The target was a PaaI family thioesterase from an unclassified Arthrobacter.

Target sequence: MTSPPDPLTNRSRTIRYHSPEEDKTKLFIWTGLEQLRALADGRTPPPPISSHIGLEFVSVADGDVVMTAQPDESHYNPIGSVHGGFFATLLDSVCGCAVHSTLPAGVGYTSLEIKVSFLRPITAETGPVTAHGWVTRRGKSAAFAEADIRDSEGRVLATASSTCLLIHPDPAR

Starting nanobody, numbered sequentially along the chain: QVQLVESGGGLVQAGGSLRLSCAASGFTISKVLMAWYRQAPGKEREWVAAILVSKGITKYADSVKGRFTISRDNAKNTVYLQMNSLKPEDTAVYYCYVILRDDYWGQGTQVTVSA

Backbone model:
Amino acid sequence: MTSPPDPLTNRSRTIRYHSPEEDKTKLFIWTGLEQLRALADGRTPPPPISSHIGLEFVSVADGDVVMTAQPDESHYNPIGSVHGGFFATLLDSVCGCAVHSTLPAGVGYTSLEIKVSFLRPITAETGPVTAHGWVTRRGKSAAFAEADIRDSEGRVLATASSTCLLIHPDPAR
Amino acid sequence: QVQLVESGGGLVQAGGSLRLSCAASGFTISKVLMAWYRQAPGKEREWVAAILVSKGITKYADSVKGRFTISRDNAKNTVYLQMNSLKPEDTAVYYCYVILRDDYWGQGTQVTVSA
């Protein structure tokens, strides 16, 4: 019988999530802002990534989204600090949602680029954070957003800029 | 409109206790990261404590650990700072603070701890 892994290294975490939204009729009927408000208000189930990251909507407005999150041990890199990817995911989420909030019904988006700058050390002691994303420009084919993450002391930990491709419905439909 | 209104300050003898309240309006505190700061005369404003309201996760400045407790009451849309074992160096104006789209500050409440 092999010994169990060292109890100090044998961690587990259970997440529960709903299947990604199967009914696409809301994409044709609701504006992006209506969709995000439904998510923020708990009227529609959150996307599975929210369960992995633990992100929560604080506010949703046209071109402007705020979320909070708390990294935990399951988000650490091998040396016990918070993985930069945790913050990159959160920054991508607020940028994408900020763009999404500006879109009329039936218009989608996808991220083409995100650039993240880490401005302060991120450690196991970082604690809870607030992410803010806002649209800087929305054209017909592309939208641009910026974001930052602040720690509990109000210090900016990271910033991002993102370019999103806008996906318009087929005119023949 | 976002507003933060602090109350509960006053004069207290060293070793005493006070409880500060921060009533929020214009937003729901349930998922936000809220904090207390303080500013003594002639000094820079300094962070004291914070709470991620949805999860009850708290952080404290080293100078107040073990003496101050930040908490919340979602039904009253209010955050509290329980201050025990107060020292003269805790004398300051205490501000409630929230990060949303912008930074928002309350007007502050004076705490004076006499030797």

All structures and effects on binding described here were computed rather than measured.

The first design put leucine in place of the binder's Arg101, in CDR3. The predicted verdict was a large loss. Arginine had formed a salt bridge with the target's Asp64 and lain against His132, to which its backbone also hydrogen-bonded. The leucine variant could not be placed reliably on the target, perhaps because a shorter, uncharged side chain suited this polar patch poorly.

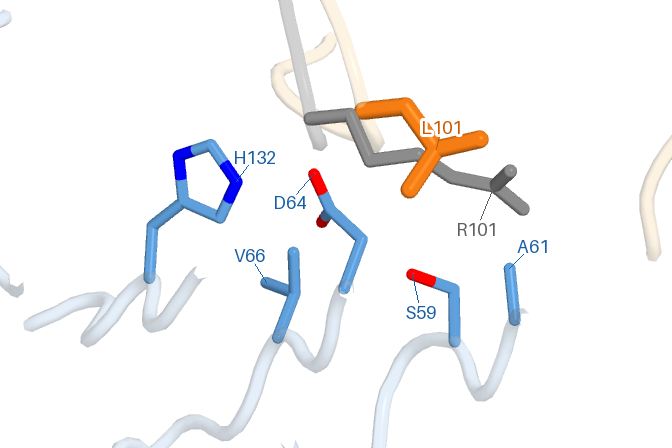
Leucine (orange) in place of Arg101 (gray), with target residues including Asp64 and His132 in blue. These views use one predicted model apiece and draw its polar contacts as dashes; the text counts only contacts that most of the models share.

With methionine in place of Leu100, also in CDR3, predicted affinity was gained. Leucine had only grazed the target's Val58, Val66 and His132, whereas methionine settled against Val58, its flexible, unbranched chain probably reaching that hydrophobic surface more easily. Binder Tyr37 also picked up packing with target Glu153, and binder Lys59 a hydrogen bond to the backbone of target Thr126. This became the working design.

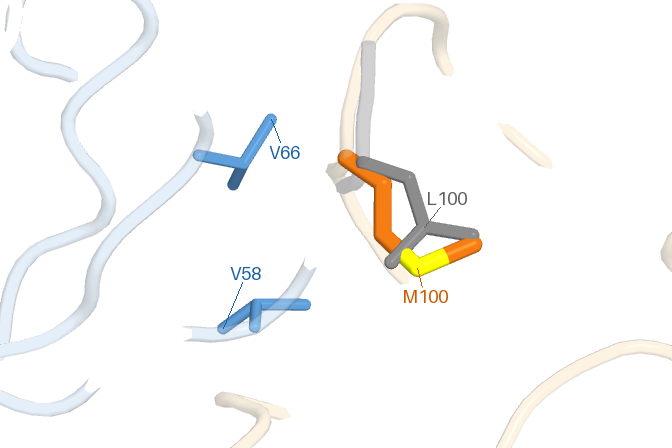
Methionine in place of Leu100, near target Val58 and Val66.

After asparagine went in place of Tyr97, at the start of CDR3, the binder showed a gain in modelled affinity over the working design. Tyrosine had rested on the target's Gly154. Asparagine made no lasting contact, and binder Tyr37 lost its packing against target Glu153, so the contacts did not explain the improvement. The swap was carried forward.

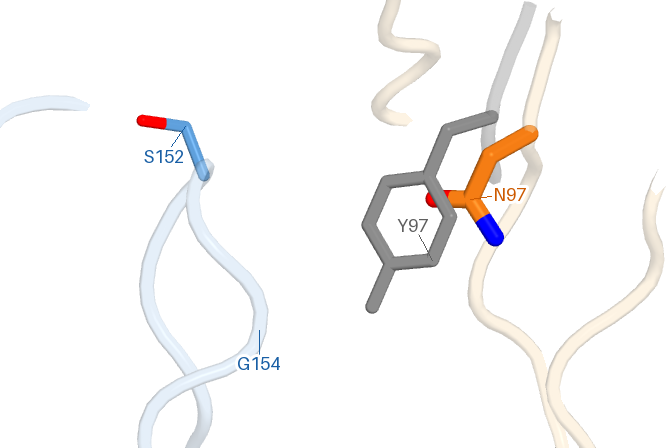
Asparagine in place of Tyr97, near target Ser152 and Gly154.

Predicted affinity for the design with tryptophan in place of Leu33, in CDR1, fell sharply. Leucine had nestled among the target's Pro128, Val129 and Ser152. Tryptophan added a hydrogen bond to the Pro128 backbone but gave up Val129, and binder Lys31 lost its contacts with target Ala40, Glu56 and Thr68. The bulky ring may have pushed CDR1 out of position, and leucine stayed.

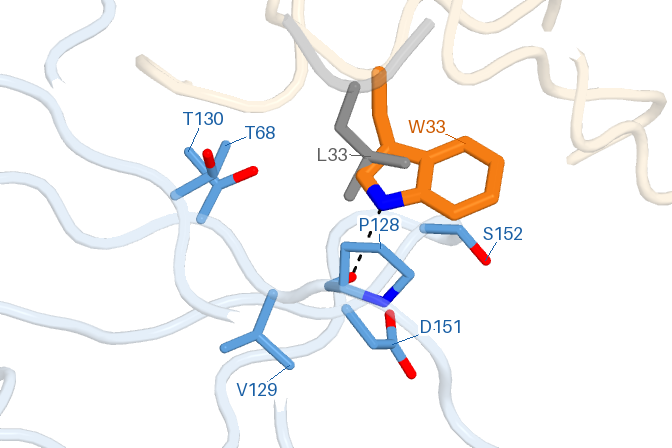
Tryptophan in place of Leu33, near target Pro128, Val129 and Ser152.

When the binder took on leucine in place of Lys31, in CDR1, its predicted engagement with the target was badly impaired. Lysine had lain along the target's Glu56 and hydrogen-bonded to the backbone of Ala40, while its own backbone bonded to Thr68. No dependable model of the complex emerged with leucine. A purely hydrophobic side chain was probably a poor neighbor for the acidic Glu56, and the swap was dropped.

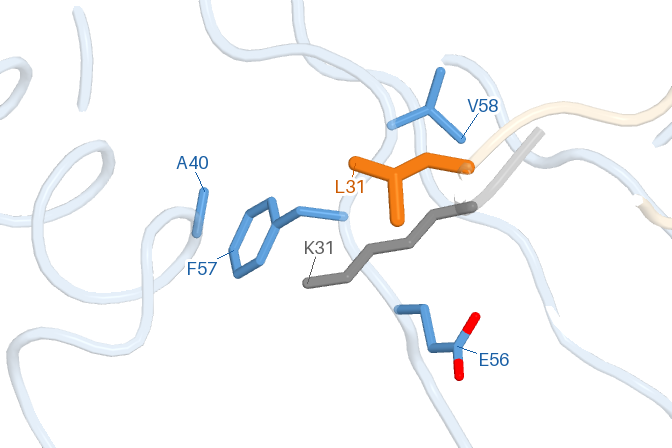
Leucine in place of Lys31, near target Ala40 and Glu56.

Histidine in place of Lys55, in CDR2, came next, and the computed verdict was a large loss. Lysine had reached the backbone of the target's Gly54 with a hydrogen bond, while the shorter histidine merely brushed Glu56. Binder Lys31, Val32 and Lys59 lost contact with target Glu56, Val58 and Thr126, respectively, although binder Ile99 gained target Ser152 and binder Arg101 gained target Trp134. Reduced reach or loss of charge may have been responsible. Lysine remained.

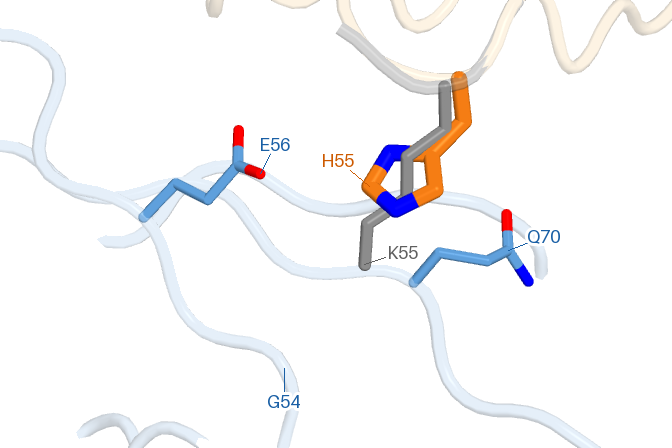
Histidine in place of Lys55, near target Gly54 and Glu56.

With isoleucine in place of the binder's Met100, much of the predicted affinity was lost. Methionine's packing against the target's Val58 gave way to glancing contact with Ser59 and Val66, and binder Lys31 came away from target Glu56. Since leucine and methionine had both fared better, hydrophobicity alone was evidently not enough, and isoleucine's branch next to the backbone may have hindered its fit. The working design kept methionine.

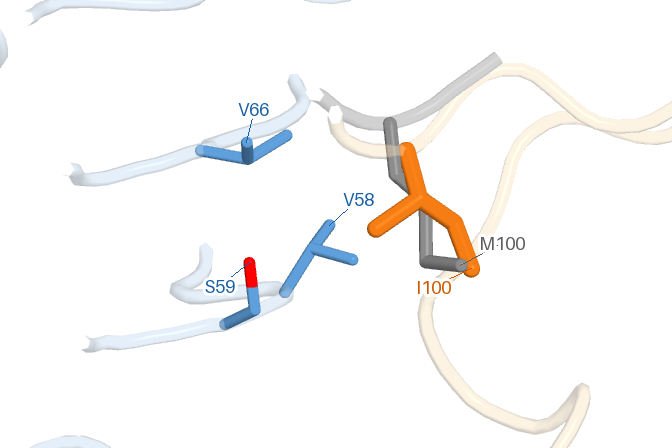
Isoleucine in place of Met100, near target Val58, Ser59 and Val66.

After phenylalanine went in place of Ser54, in CDR2, the binder showed a steep drop in expected affinity relative to the working design. The serine had hydrogen-bonded to the target's Glu56. With phenylalanine, the binder's position on the target became uncertain. The swap removed a hydroxyl and added a large nonpolar ring beside a carboxylate, either of which could have hurt, and it was not kept.

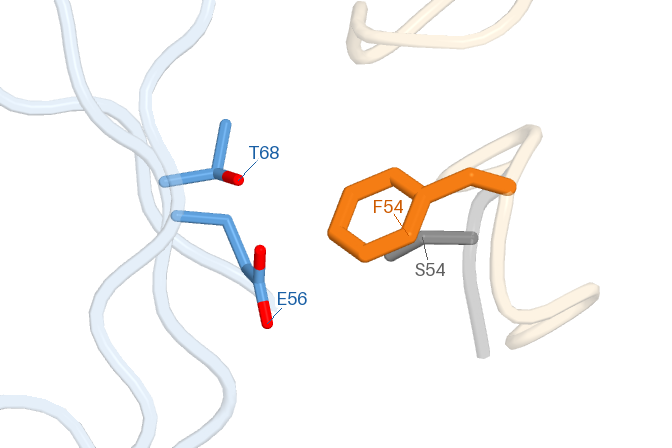
Phenylalanine in place of Ser54, near target Glu56 and Thr68.

Predicted affinity for the design with arginine in place of the binder's Lys55 stayed about the same. Arginine traded the hydrogen bond to the target's Gly54 backbone for packing against Gln70. The contacts gained and lost elsewhere matched those seen with histidine, so they could not account for histidine's poor result. A long, positively charged side chain seemed to matter more than the particular bond to Gly54. Lysine was retained.

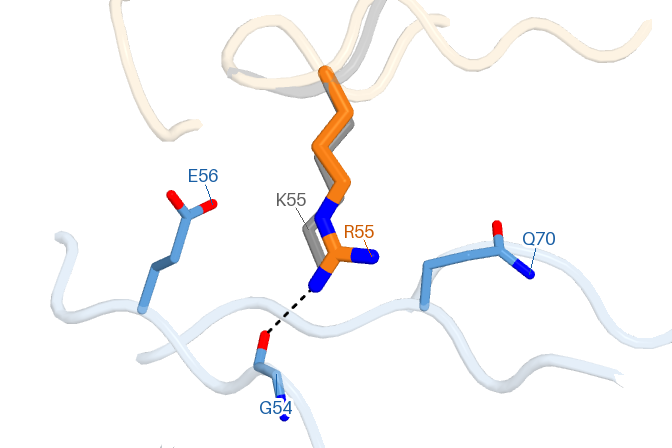
Arginine in place of Lys55, near target Gly54 and Gln70.

When the binder took on valine in place of Leu33, its modelled engagement was roughly preserved. Valine still met the target's Pro128 and Ser152, though not Val129. Binder Leu52 also lost target Thr68, and binder Lys59 its bond to target Thr126. Taken with the tryptophan design, this suggested that Val129 contact was dispensable and that the site tolerated a smaller side chain better than a larger one. The working design was unchanged.

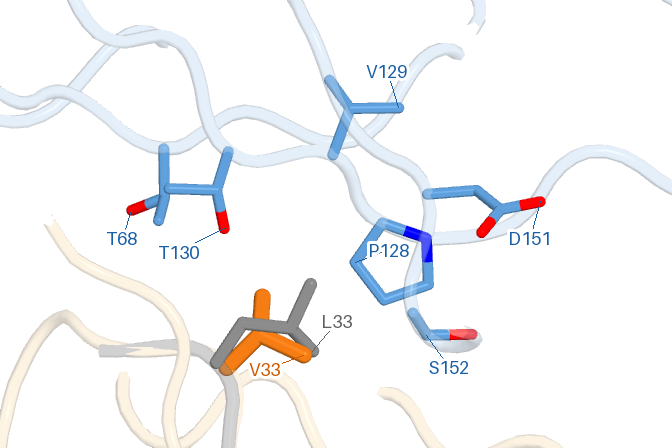
Valine in place of Leu33, near target Pro128, Val129 and Ser152.

For valine in place of Lys59, in CDR2, the predicted verdict was a heavy loss. Lysine had stretched across the target's Pro128 to hydrogen-bond with the backbones of Glu125 and Thr126. The valine variant yielded no trustworthy binding arrangement, plausibly because it had neither the length nor the amino group to engage that loop. Lysine stayed.

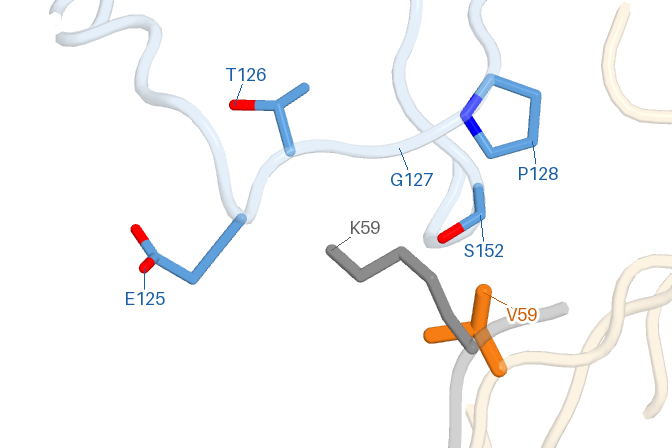
Valine in place of Lys59, near target Glu125, Thr126 and Pro128.

With alanine in place of Val32, in CDR1, predicted affinity rose greatly. Alanine sat against the target's Val58 just as valine had, and the differences appeared elsewhere. Binder Lys31 left the backbone of target Ala40 and added packing with Phe57 and Val58, while the backbone of binder Arg101 regained its hydrogen bond to target His132. Trimming the side chain probably let CDR1 lie closer to the strand carrying Val58. This became the working design.

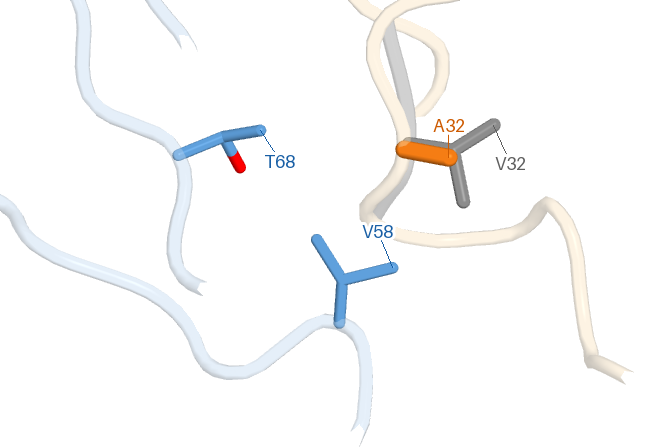
Alanine in place of Val32, near target Val58 and Thr68.

After glutamine went in place of Ala50, in CDR2, the binder showed far lower computed affinity than the working design. Alanine had fitted against the target's Ser152, and glutamine hydrogen-bonded to it instead. However, the binder's framework residues Tyr37 and Trp47 lost their bonds to the backbones of target Glu153 and Ser152, and binder Leu33 lost target Val129. Renewed contacts from binder Met100 to target Val58 and from binder Arg101 to target Asp64 did not compensate. The longer side chain likely crowded the Ser152 loop, and alanine was kept.

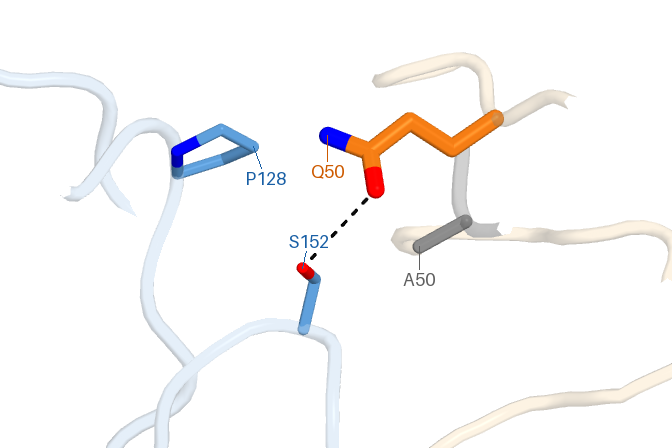
Glutamine in place of Ala50, near target Pro128 and Ser152.

Predicted affinity for the design with histidine in place of the binder's Lys31 was essentially unchanged. Lysine had by then run along the target's Glu56, Phe57 and Val58. Histidine kept the Glu56 packing and the backbone bond to Thr68, lost Val58, and hydrogen-bonded to the Phe57 backbone. Given the leucine result, this position appeared to need polarity more than a full positive charge. The swap was not adopted.

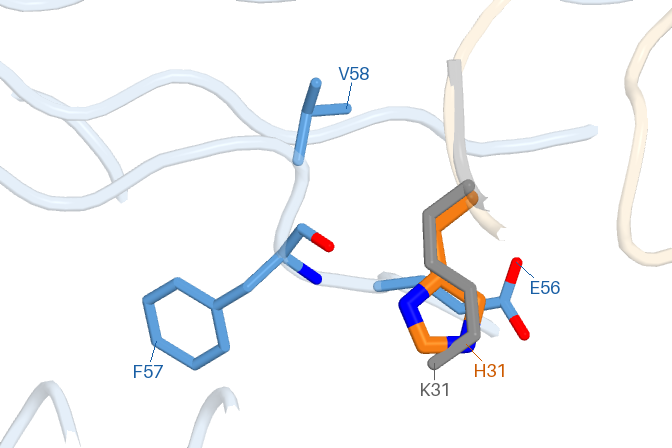
Histidine in place of Lys31, near target Glu56, Phe57 and Val58.

When the binder took on lysine in place of Ile99, in CDR3, its predicted engagement was impaired. Isoleucine had touched the target's Gly154 and bonded to Thr130 through its backbone. Lysine lay against both but lacked that hydrogen bond. Binder Lys31, Met100 and Arg101 lost target Val58, Val66 and Trp134, while binder Lys55, Lys59 and Arg101 picked up target Gly54, Pro128 and Asp64. The long, charged side chain may have shifted CDR3, and isoleucine stayed.

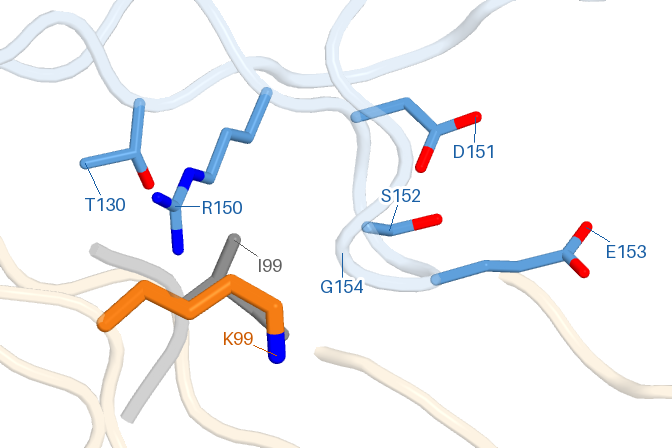
Lysine in place of Ile99, near target Thr130 and Gly154.

The best design overall carried methionine in place of Leu100, asparagine in place of Tyr97 and alanine in place of Val32. Its predicted binding was far better than that of the starting nanobody, and its interface was modelled with confidence.

Final sequence: QVQLVESGGGLVQAGGSLRLSCAASGFTISKALMAWYRQAPGKEREWVAAILVSKGITKYADSVKGRFTISRDNAKNTVYLQMNSLKPEDTAVYYCNVIMRDDYWGQGTQVTVSA

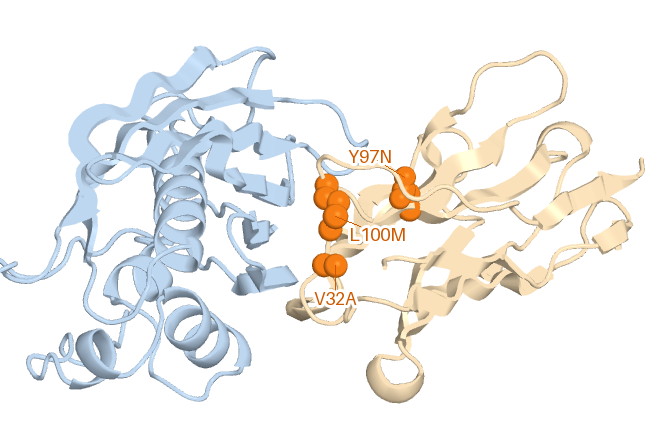
The final complex, with the target in pale blue, the binder in pale orange and the side chains that differ from the start as orange spheres.

Along the target's strand from Glu56 to Val58, the predictions favored polar partners beside the acid and little bulk beside the valine: serine at binder position 54, lysine or histidine at 31, and alanine at 32. In CDR3 they favored flexible methionine at 100, which ended up against target Val66, isoleucine at 99 by target Thr130, and arginine at 101. That arginine finished against target His132 and Trp134, without its original salt bridge. Asparagine was preferred to tyrosine at 97, for reasons the contacts left open.

Around the target's loops, the predictions favored a modest aliphatic side chain at binder position 33, against Pro128, and a small one at 50, where the framework's Tyr37 and Trp47 bonded to the target backbone at Glu153 and Ser152. Long, basic side chains were preferred at 55 (lysine or arginine) and at 59 (lysine, reaching target Glu125 and Thr126).

The swaps they weighed against were added bulk at 33 or 50, hydrophobic replacements at 31, 54, 59 or 101, histidine at 55, lysine at 99 and isoleucine at 100. A new hydrogen bond was no sure sign of a predicted gain when established contacts nearby were lost with it.